# Fitting a minibinder to a bacterial tetratricopeptide repeat protein

A tyrosine sits near the start of one of the target's helices, just past a short loop, with a methionine one turn further along. It belongs to a broad site that mixes hydrophobic side chains with histidines, arginines and acidic residues. The target is a bacterial tetratricopeptide repeat-containing protein, and the binder is a helical miniprotein of 71 residues.

Target sequence: MVRMDTPDAVMARIAQGQELAVAGDREGARRIFEEVWDALAGPGADTPDPLHVVTLAHYMADVQTDPVEELRWDLRALHAADSLTDDRARQHHSSLRVAGFYPSLHLNVAAAHHALGQTSEARQHLDRATQSCEHLTDNGYGRMIRGAVERLRAELDAEAVGPQGQSEHRAQHR

Starting binder: MKTAAERLREEAEEEYGEASPEQVILFFRKRLIEGFPDEDEEERRFISFLSLFSIPPRFREESLESFFAEN

The two are predicted to dock like this:
């Protein structure tokens, strides 16, 4: 019996790329992720599985050094989630629900906008991340995501007022 | 009593000798792919979401430390 109910080989390959990234081999990770992306979206490819696209794009963004590329991959991940169904997500793991992906997806887009100095766009995505958190239970994960949203918002607020800025709004904020 | 997340962090520390945020995430991703024993549904959601759709890298260390220090 070769493959009756086999694990998702694409997801497994993506995890191998992440293992390289954690081991400090960022370029090796990018090569694996590029290999997967070429299979998903290259010339002649069928319509890709949205779960694969969301996961790959999310991990690829994590290994970028160029904030412009980071943003492009984070946006790709966010948009791919619109095509993903709960049924497909649960095939990978029974605990997954697509509505629960959006807080992290928006937070990552916001962080990428922030790295580019695009404060208005970062705030818009932080607001959407906050709104999306209503789909998370009030548990450790939900609190962690909300905390990260609030931490990024605090960073944006501090930059707007600045410890030594030229803005009259830079006195202090909490 | 330890939560599933606390047990998994301890297992990751045994595997890697320390609990860097990236190593914890790597361990959870391995467990997600390999399968793991049934857990409370909320803890399974935590592990799955943390493994796949984590917070941006620059916030991981402090956020995970706060999370594992509980509450």
């Amino acid at each position: 019996m070769v493959r009756m109910d086999t694990p998702d080989a694409v997801m497994a390959r993506i995890a191998q790329g992440q293992e390289l990234a954690v081991a400090g081999d960022r370029e090796g990770a990018r090569r694996i992720f590029e290999e997967v992306w070429d299979a998903l979206a290259g010339p002649g490819a069928d319509t890709p599985d949205p779960l694969h696209v969301v996961t790959l794009a999310h991990y690829m963004a994590d290994v970028q050094t160029d904030p412009v590329e980071e943003l492009r991959w984070d946006l790709r991940a966010l948009h791919a989630a619109d095509s993903l169904t709960d049924d497909r997500a649960r095939q990978h793991h029974s605990s997954l629900r697509v509505a629960g992906f959006y807080p992290s997806l928006h937070l990552n887009v916001a962080a990428a906008h922030h790295a580019l100095g695009q404060t208005s766009e970062a705030r818009q995505h932080l607001d959407r991340a906050t709104q999306s958190c209503e789909h998370l239970t009030d548990n450790g994960y939900g609190r962690m995501i909300r905390g990260a949203v609030e931490r990024l918002r605090a960073e944006l607020d501090a930059e707007a007022v600045g410890p030594q800025g030229q803005s009259e709004h830079r006195a202090q904020h909490r | 009593m330890k939560t599933a997340a606390e047990r998994l962090r301890e297992e990751a520390e045994e595997e890697y000798g320390e609990a860097s945020p990236e190593q914890v995430i790597l361990f959870f991703r391995k467990r997600l792919i390999e399968g793991f024993p049934d857990e409370d549904e909320e803890e399974r959601r935590f592990i799955s979401f943390l493994s796949l759709f984590s917070i941006p890298p620059r916030f991981r260390e402090e956020s995970l430390e706060s999370f594992f220090a509980e509450n």

The structures and binding outcomes here are all computed, with no affinity measurement behind them. Every mutation is in the binder, and each design is made from, and compared with, the best one so far, which I call the current lead.

## Glu22Ala and Phe53Tyr

For Glu22Ala with Phe53Tyr, the prediction is weakened binding relative to the starting design. Binder Glu22 only grazes target Val22, whereas Phe53, in the loop after helix 3, nestles against the target's Val54, Phe101 and Leu105. A hydroxyl could be awkward in such greasy surroundings, but the variant has no reliable pose, and the two mutations cannot be separated.

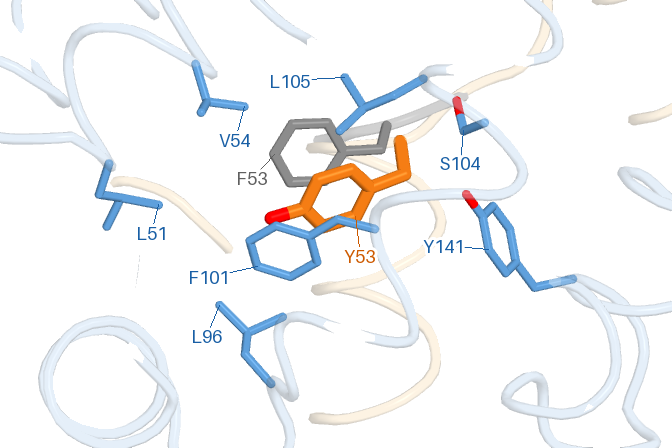
Phe53Tyr near target Val54, Phe101 and Leu105, with the old side chain in gray, the new one in orange and the target's residues in blue. Throughout, dashed lines are the polar contacts of just the one model drawn; the text counts only contacts that most of the models share.

## Leu50Asp and Arg58Phe

Leu50Asp and Arg58Phe leave the binder's predicted hold on the target looser. In the lead, Leu50 rests on target Met144, while Arg58 hydrogen-bonds to target His114 and pairs with Glu155. Putting a charge beside methionine could hurt, as could replacing the arginine with a ring that makes neither polar interaction. The model finds no convincing placement that would tell us more.

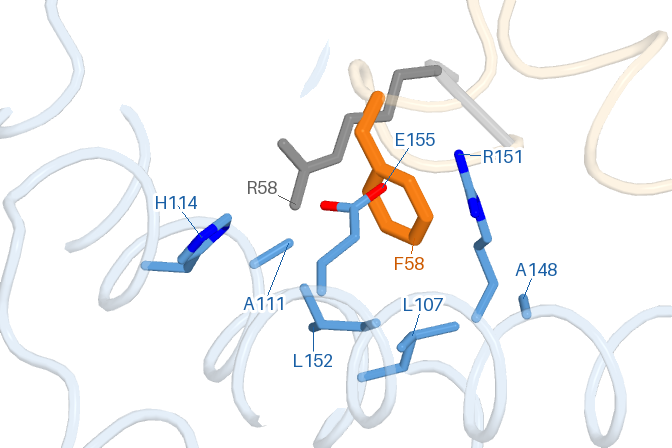
Arg58Phe with target His114, Arg151 and Glu155.

## Phe67Thr

If you make Phe67Thr, predicted binding goes down. The phenylalanine, on helix 4, lies against target Gly140, where the lack of a side chain lets a ring approach the backbone closely. Threonine is probably too short to cover that surface, although its pose is too uncertain to inspect.

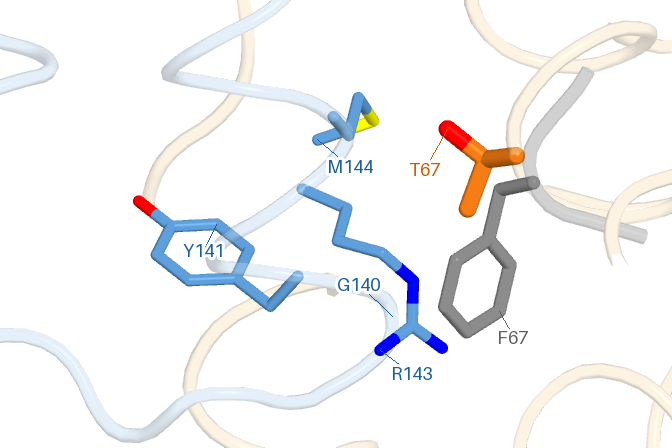
Phe67Thr with target Gly140, Tyr141 and Met144.

## Arg45Glu

The computed verdict on Arg45Glu is improved binding. Arg45, on helix 3, holds a positive charge close to target Arg97. Glutamate forms a salt bridge with that arginine and also touches and hydrogen-bonds to target Thr137. Turning repulsion into attraction likely explains the gain, which survives the loss of contacts from binder Leu50 to Met144 and from the Phe53 backbone to Ser104. This design becomes the current lead.

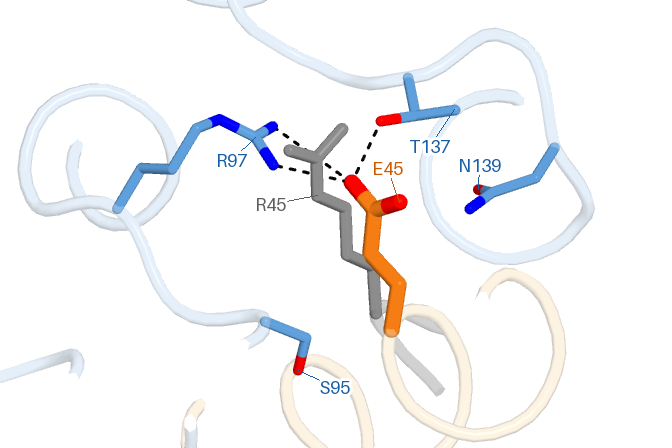
Arg45Glu with target Arg97 and Thr137.

## Phe46Ala and Ser66Asp

The variant with Phe46Ala and Ser66Asp is predicted to bind more tightly than the current lead. Position 46 gives up its ring contacts with target Gly140 and Tyr141, and the alanine touches Asn139. Ser66 has no persistent partner, but Asp66 makes a salt bridge to target Arg151 and lies against Arg143, with a backbone hydrogen bond to it.

An acid suits that basic patch, and removing the ring may let the helices settle differently: binder Leu50 regains target Met144, and Leu52 reaches Phe101. Neither mutation is tested alone, and both are carried forward.

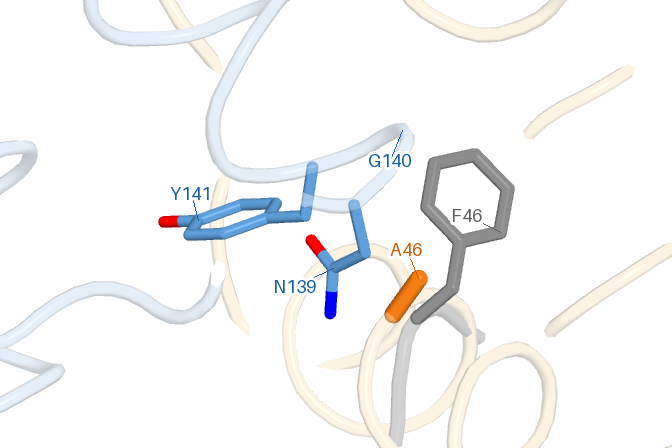
Phe46Ala with target Asn139, Gly140 and Tyr141.

## Ser51Gln and Phe67Arg

Per the model, Ser51Gln with Phe67Arg probably impairs recognition severely. Ser51 only brushes target Tyr59 and His93, but Phe67 now spans the target's Gly140, Tyr141 and Met144. Arginine would put a charge on that largely nonpolar surface, close to target Arg143, and glutamine adds bulk at 51. With no dependable pose, either explanation remains conjecture.

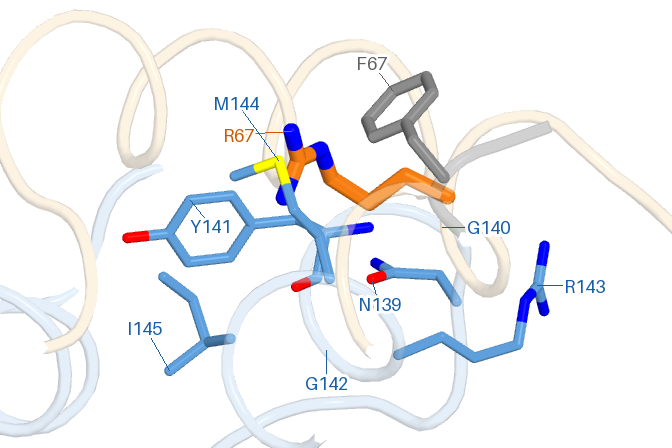
Phe67Arg, with the variant laid onto the earlier design's pose, near target Gly140, Tyr141, Arg143 and Met144.

## Arg44Gln, Phe49Leu and Phe53Ala

With Arg44Gln, Phe49Leu and Phe53Ala, predicted binding is essentially unchanged, and the lead stays. Gln44 turns a marginal contact into packing on target His93 and a backbone hydrogen bond to Ser95. Leu49 keeps the phenylalanine's partners, target Leu96, Gly100, Phe101 and Tyr141, suggesting that an aliphatic side chain can serve here.

Ala53 lets go of target His58, Phe101, Ser104 and Leu105 and touches Tyr141. The contacts do not explain why that costs so little, though the companion mutations may compensate.

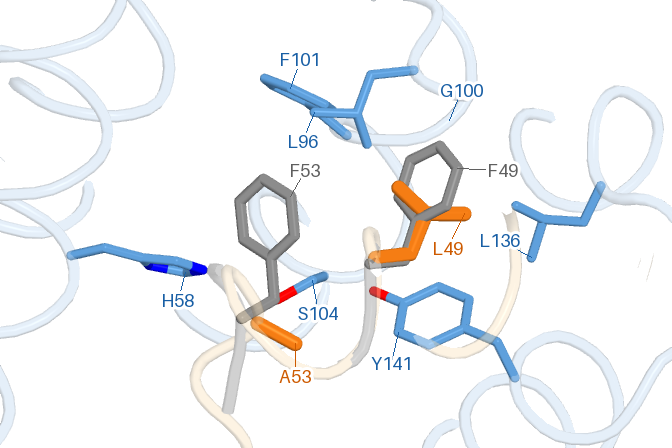
Phe49Leu and Phe53Ala with target His58, Leu96, Phe101, Ser104 and Tyr141.

## Arg29Asp and Phe67Tyr

Arg29Asp and Phe67Tyr leave the modelled hold far looser. Locally, little changes: Asp29 still touches and hydrogen-bonds to target Tyr59, and Tyr67 keeps the phenylalanine's contacts around Gly140. Further away, binder Glu45 loses its bonds to target Arg97 and Thr137. Accommodating the hydroxyl might shift the binder, but this pair alone cannot establish that.

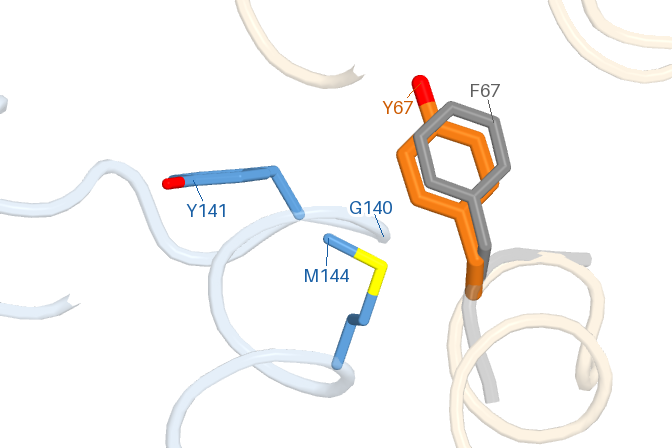
Phe67Tyr with target Gly140, Tyr141 and Met144.

## Glu45Thr

Make Glu45Thr, and predicted binding drops. Threonine stays against target Ser95 and hydrogen-bonds to it, but gives up the Arg97 salt bridge and the Thr137 hydrogen bond. Glutamate thus outperforms both a positive residue and a short neutral one, which suggests that its charge and reach contribute something beyond relieving repulsion.

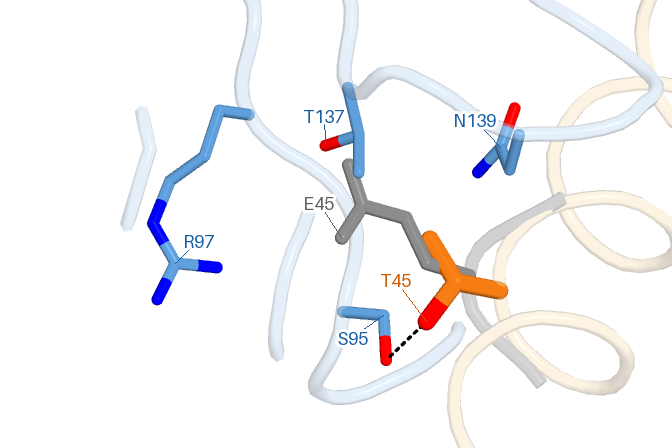
Glu45Thr with target Ser95, Arg97 and Thr137.

## Arg44Tyr, Glu62Phe and Ala69Tyr

The model's verdict on Arg44Tyr, Glu62Phe and Ala69Tyr is reduced binding. Tyr44 is as marginal as the arginine it replaces. Phe62 abandons the salt bridge to target Arg151 and leans on Met144, while Tyr69 loses the alanine's backbone hydrogen bond to target Arg143. Binder Ile55 also leaves target Ala148. The rings seem to add bulk for little return, though no single one can be blamed.

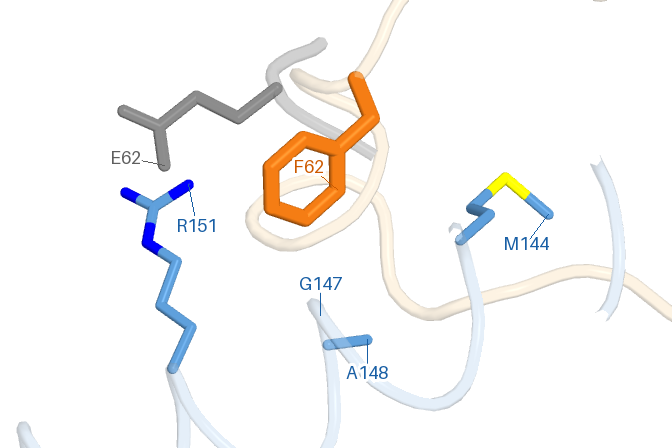
Glu62Phe with target Met144 and Arg151.

## Arg29Asp

The Arg29Asp variant is expected to bind about as tightly as the current lead, and is not kept. Here the aspartate loses the contact and hydrogen bond with target Tyr59 and only skims His93, so that interaction looks dispensable. This also makes Phe67Tyr the likelier cause of the earlier pair's large drop.

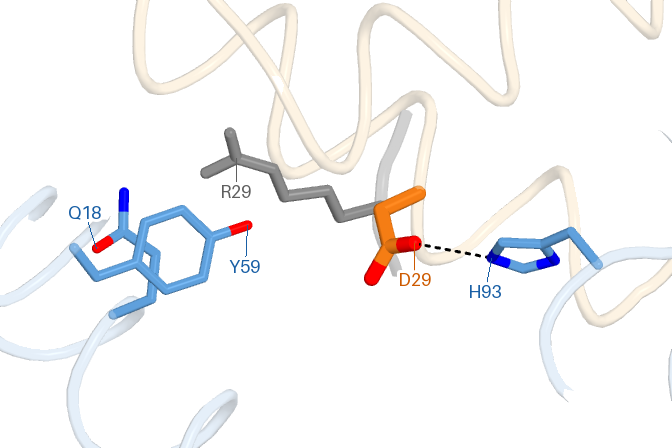
Arg29Asp with target Gln18, Tyr59 and His93.

## Gln23Glu and Leu50Ala

According to the model, Gln23Glu with Leu50Ala probably enhances recognition. Position 23 grazes target Val22 before and after, and Ala50 trades leucine's packing on target Met144 for a light touch on Met144 and Tyr141. No new interaction accounts for the gain. Both mutations enter the lead, and the leucine's bulk appears unnecessary.

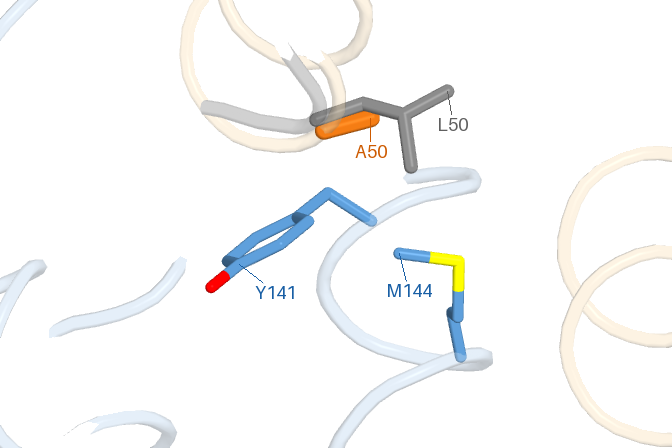
Leu50Ala with target Tyr141 and Met144.

## Arg44Leu

For Arg44Leu, the call is no real change in predicted binding, so the lead keeps arginine. That residue now hydrogen-bonds to target Ser95, whereas leucine just brushes His93 and Ser95. A bond at the rim of an interface competes with water, which may be why this one is worth so little.

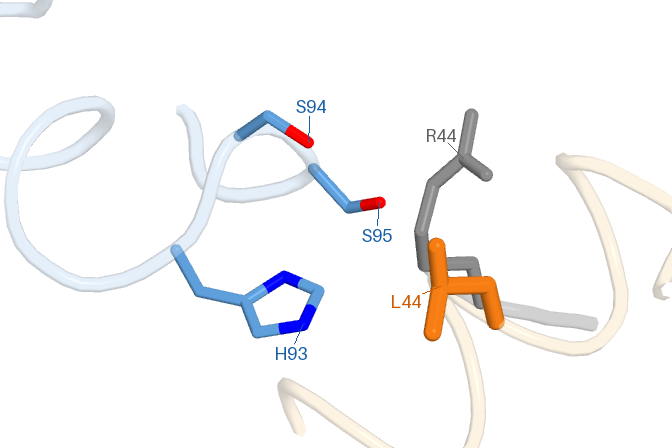
Arg44Leu with target His93, Ser94 and Ser95.

## Glu42Gln and Phe49Ser

Glu42Gln and Phe49Ser loosen the predicted hold greatly. Gln42 loses the glutamate's contact with target Thr137. Ser49 hydrogen-bonds to target Asn139 but no longer covers Leu96, Gly100, Phe101 and Tyr141, and the salt bridge from binder Glu45 to Arg97 disappears. Vacating the hydrophobic patch is the more plausible cause, although the mutations come together.

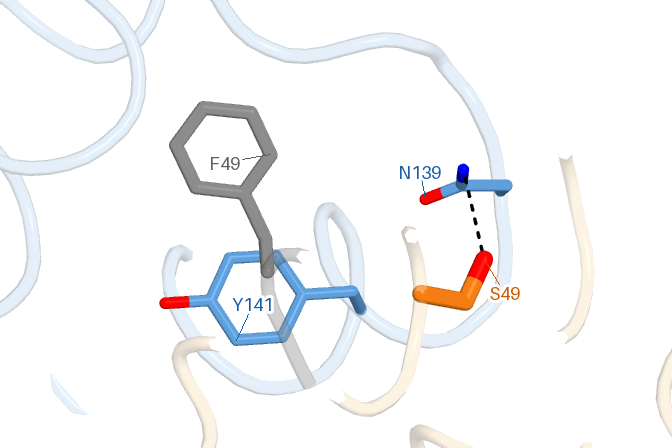
Phe49Ser, with the old binder laid onto the new pose, beside target Asn139 and Tyr141.

## Phe49Tyr and Glu62His

If you combine Phe49Tyr and Glu62His, computed binding falls sharply. Tyr49 retains the ring's packing and adds a hydrogen bond to the backbone of target Arg97, yet binder Glu45 loses its salt bridge to that same residue. His62 loses target Arg151 and finds no steady replacement. The hydroxyl may disturb the Arg97 loop, but the histidine could share the blame.

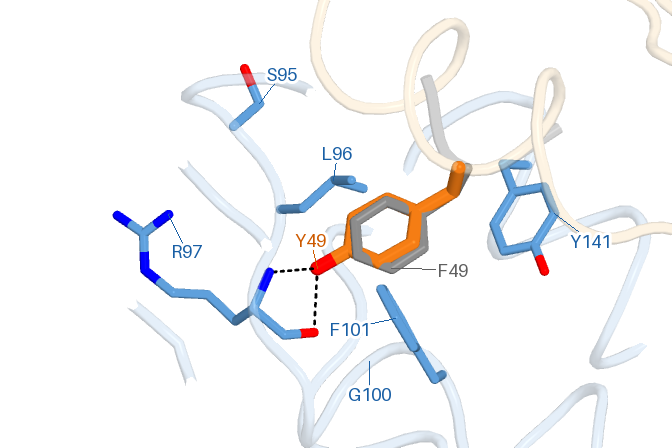
Phe49Tyr with target Leu96, Arg97, Phe101 and Tyr141.

## Glu42Asp, Phe49Asn and Asn71Arg

The predicted verdict on Glu42Asp, Phe49Asn and Asn71Arg is greatly reduced binding. Asp42 swaps contact with target Thr137 for a backbone hydrogen bond to Asn139, and Arg71 loses the asparagine's hydrogen bond to target Arg143. Asn49 keeps only Tyr141 of the hydrophobic patch, and again binder Glu45 parts from Arg97. I infer that a nonpolar residue at 49 helps seat helix 3 for that salt bridge, though position 49 is never mutated alone.

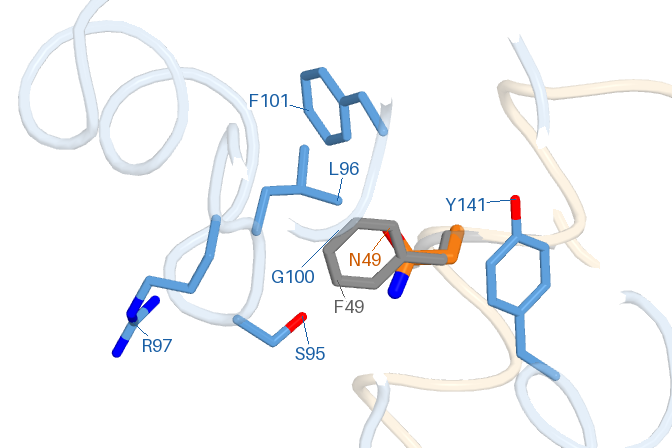
Phe49Asn with target Leu96, Arg97, Phe101 and Tyr141.

## Ser51Ala, Glu62Met and Ser63Ala

The variant carrying Ser51Ala, Glu62Met and Ser63Ala is modelled as binding more tightly than the current lead, and replaces it. Ala51 loses a backbone hydrogen bond to target Tyr59, while Ala63 keeps serine's contact with target Met144, using a methyl group better matched to it. Met62 gives up the Arg151 salt bridge but still lies against that arginine, which phenylalanine and histidine did not do.

A flexible side chain may suit the arginine's aliphatic stem, and alanine generally favors helices more than serine does. The credit belongs to the set, but the salt bridge from position 62 is evidently not required.

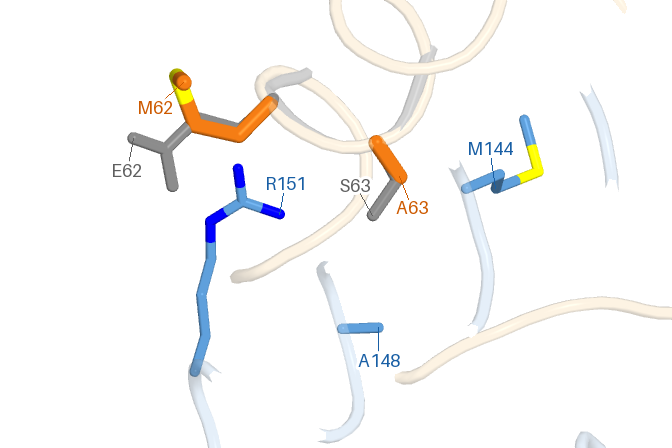
Ser63Ala and Glu62Met with target Met144, Ala148 and Arg151.

## Ser48Asp and Phe67Ile

Per the model, Ser48Asp with Phe67Ile probably impairs recognition badly. Asp48 engages target His93 and Ser95 more closely than serine does, but binder Leu32 and Glu41 lose their respective contacts with those residues. Ile67 keeps target Gly140 and Met144 while losing Tyr141. A branched side chain may be a poor substitute for the flat ring, or the new charge may disrupt the loop contacts.

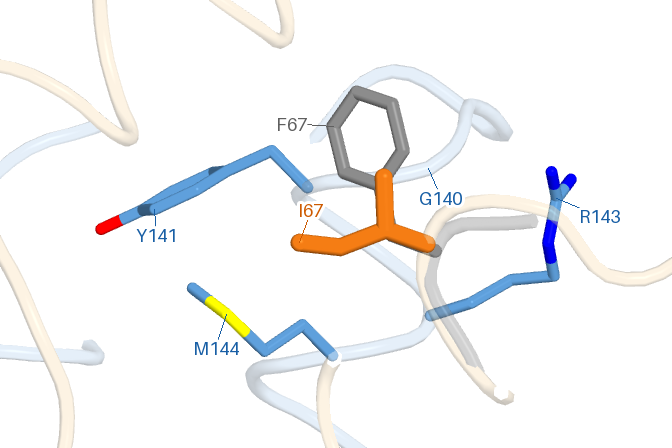
Phe67Ile with target Gly140, Tyr141, Arg143 and Met144.

## What this target wants from a binder

The best design overall carries Gln23Glu, Arg45Glu, Phe46Ala, Leu50Ala, Ser51Ala, Glu62Met, Ser63Ala and Ser66Asp. It is predicted to bind far better than the starting design, with a confidently modelled interface.

Final binder: MKTAAERLREEAEEEYGEASPEEVILFFRKRLIEGFPDEDEEEREAISFAALFSIPPRFREMALEDFFAEN

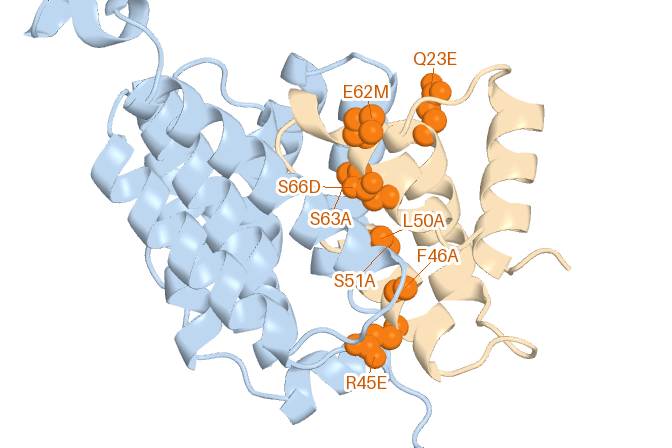
The final complex, with the target in pale blue, the binder in pale orange and the side chains that differ from the start as orange spheres.

The predictions favor hydrophobic anchors on either side of target Tyr141. Binder position 49 covers the Leu96 and Phe101 patch with phenylalanine, and leucine is tolerated in one combination. Position 67 favors phenylalanine over target Gly140 and Met144: every design replacing it fares worse, though only threonine is tried alone.

They also favor acids facing the target's arginines. Glu45 opposite Arg97 has the clearest support, and Asp66 beside Arg143 and Arg151 arrives as half of a successful pair. Alanines at binder positions 46, 50, 51 and 63 and methionine at 62 also fit, always as parts of combinations.

The binder's Leu52, its loop from Phe53 to Pro56, and Arg58, Phe59 and Arg60 supply much of the remaining interface. Most are never varied, and the ring at 53 can be lost in at least one combination. Positions 29 and 44 look permissive. The predictions argue against polar side chains at 49, replacing the ring at 67, aromatic side chains at 62, and any change that pulls binder Glu45 away from target Arg97.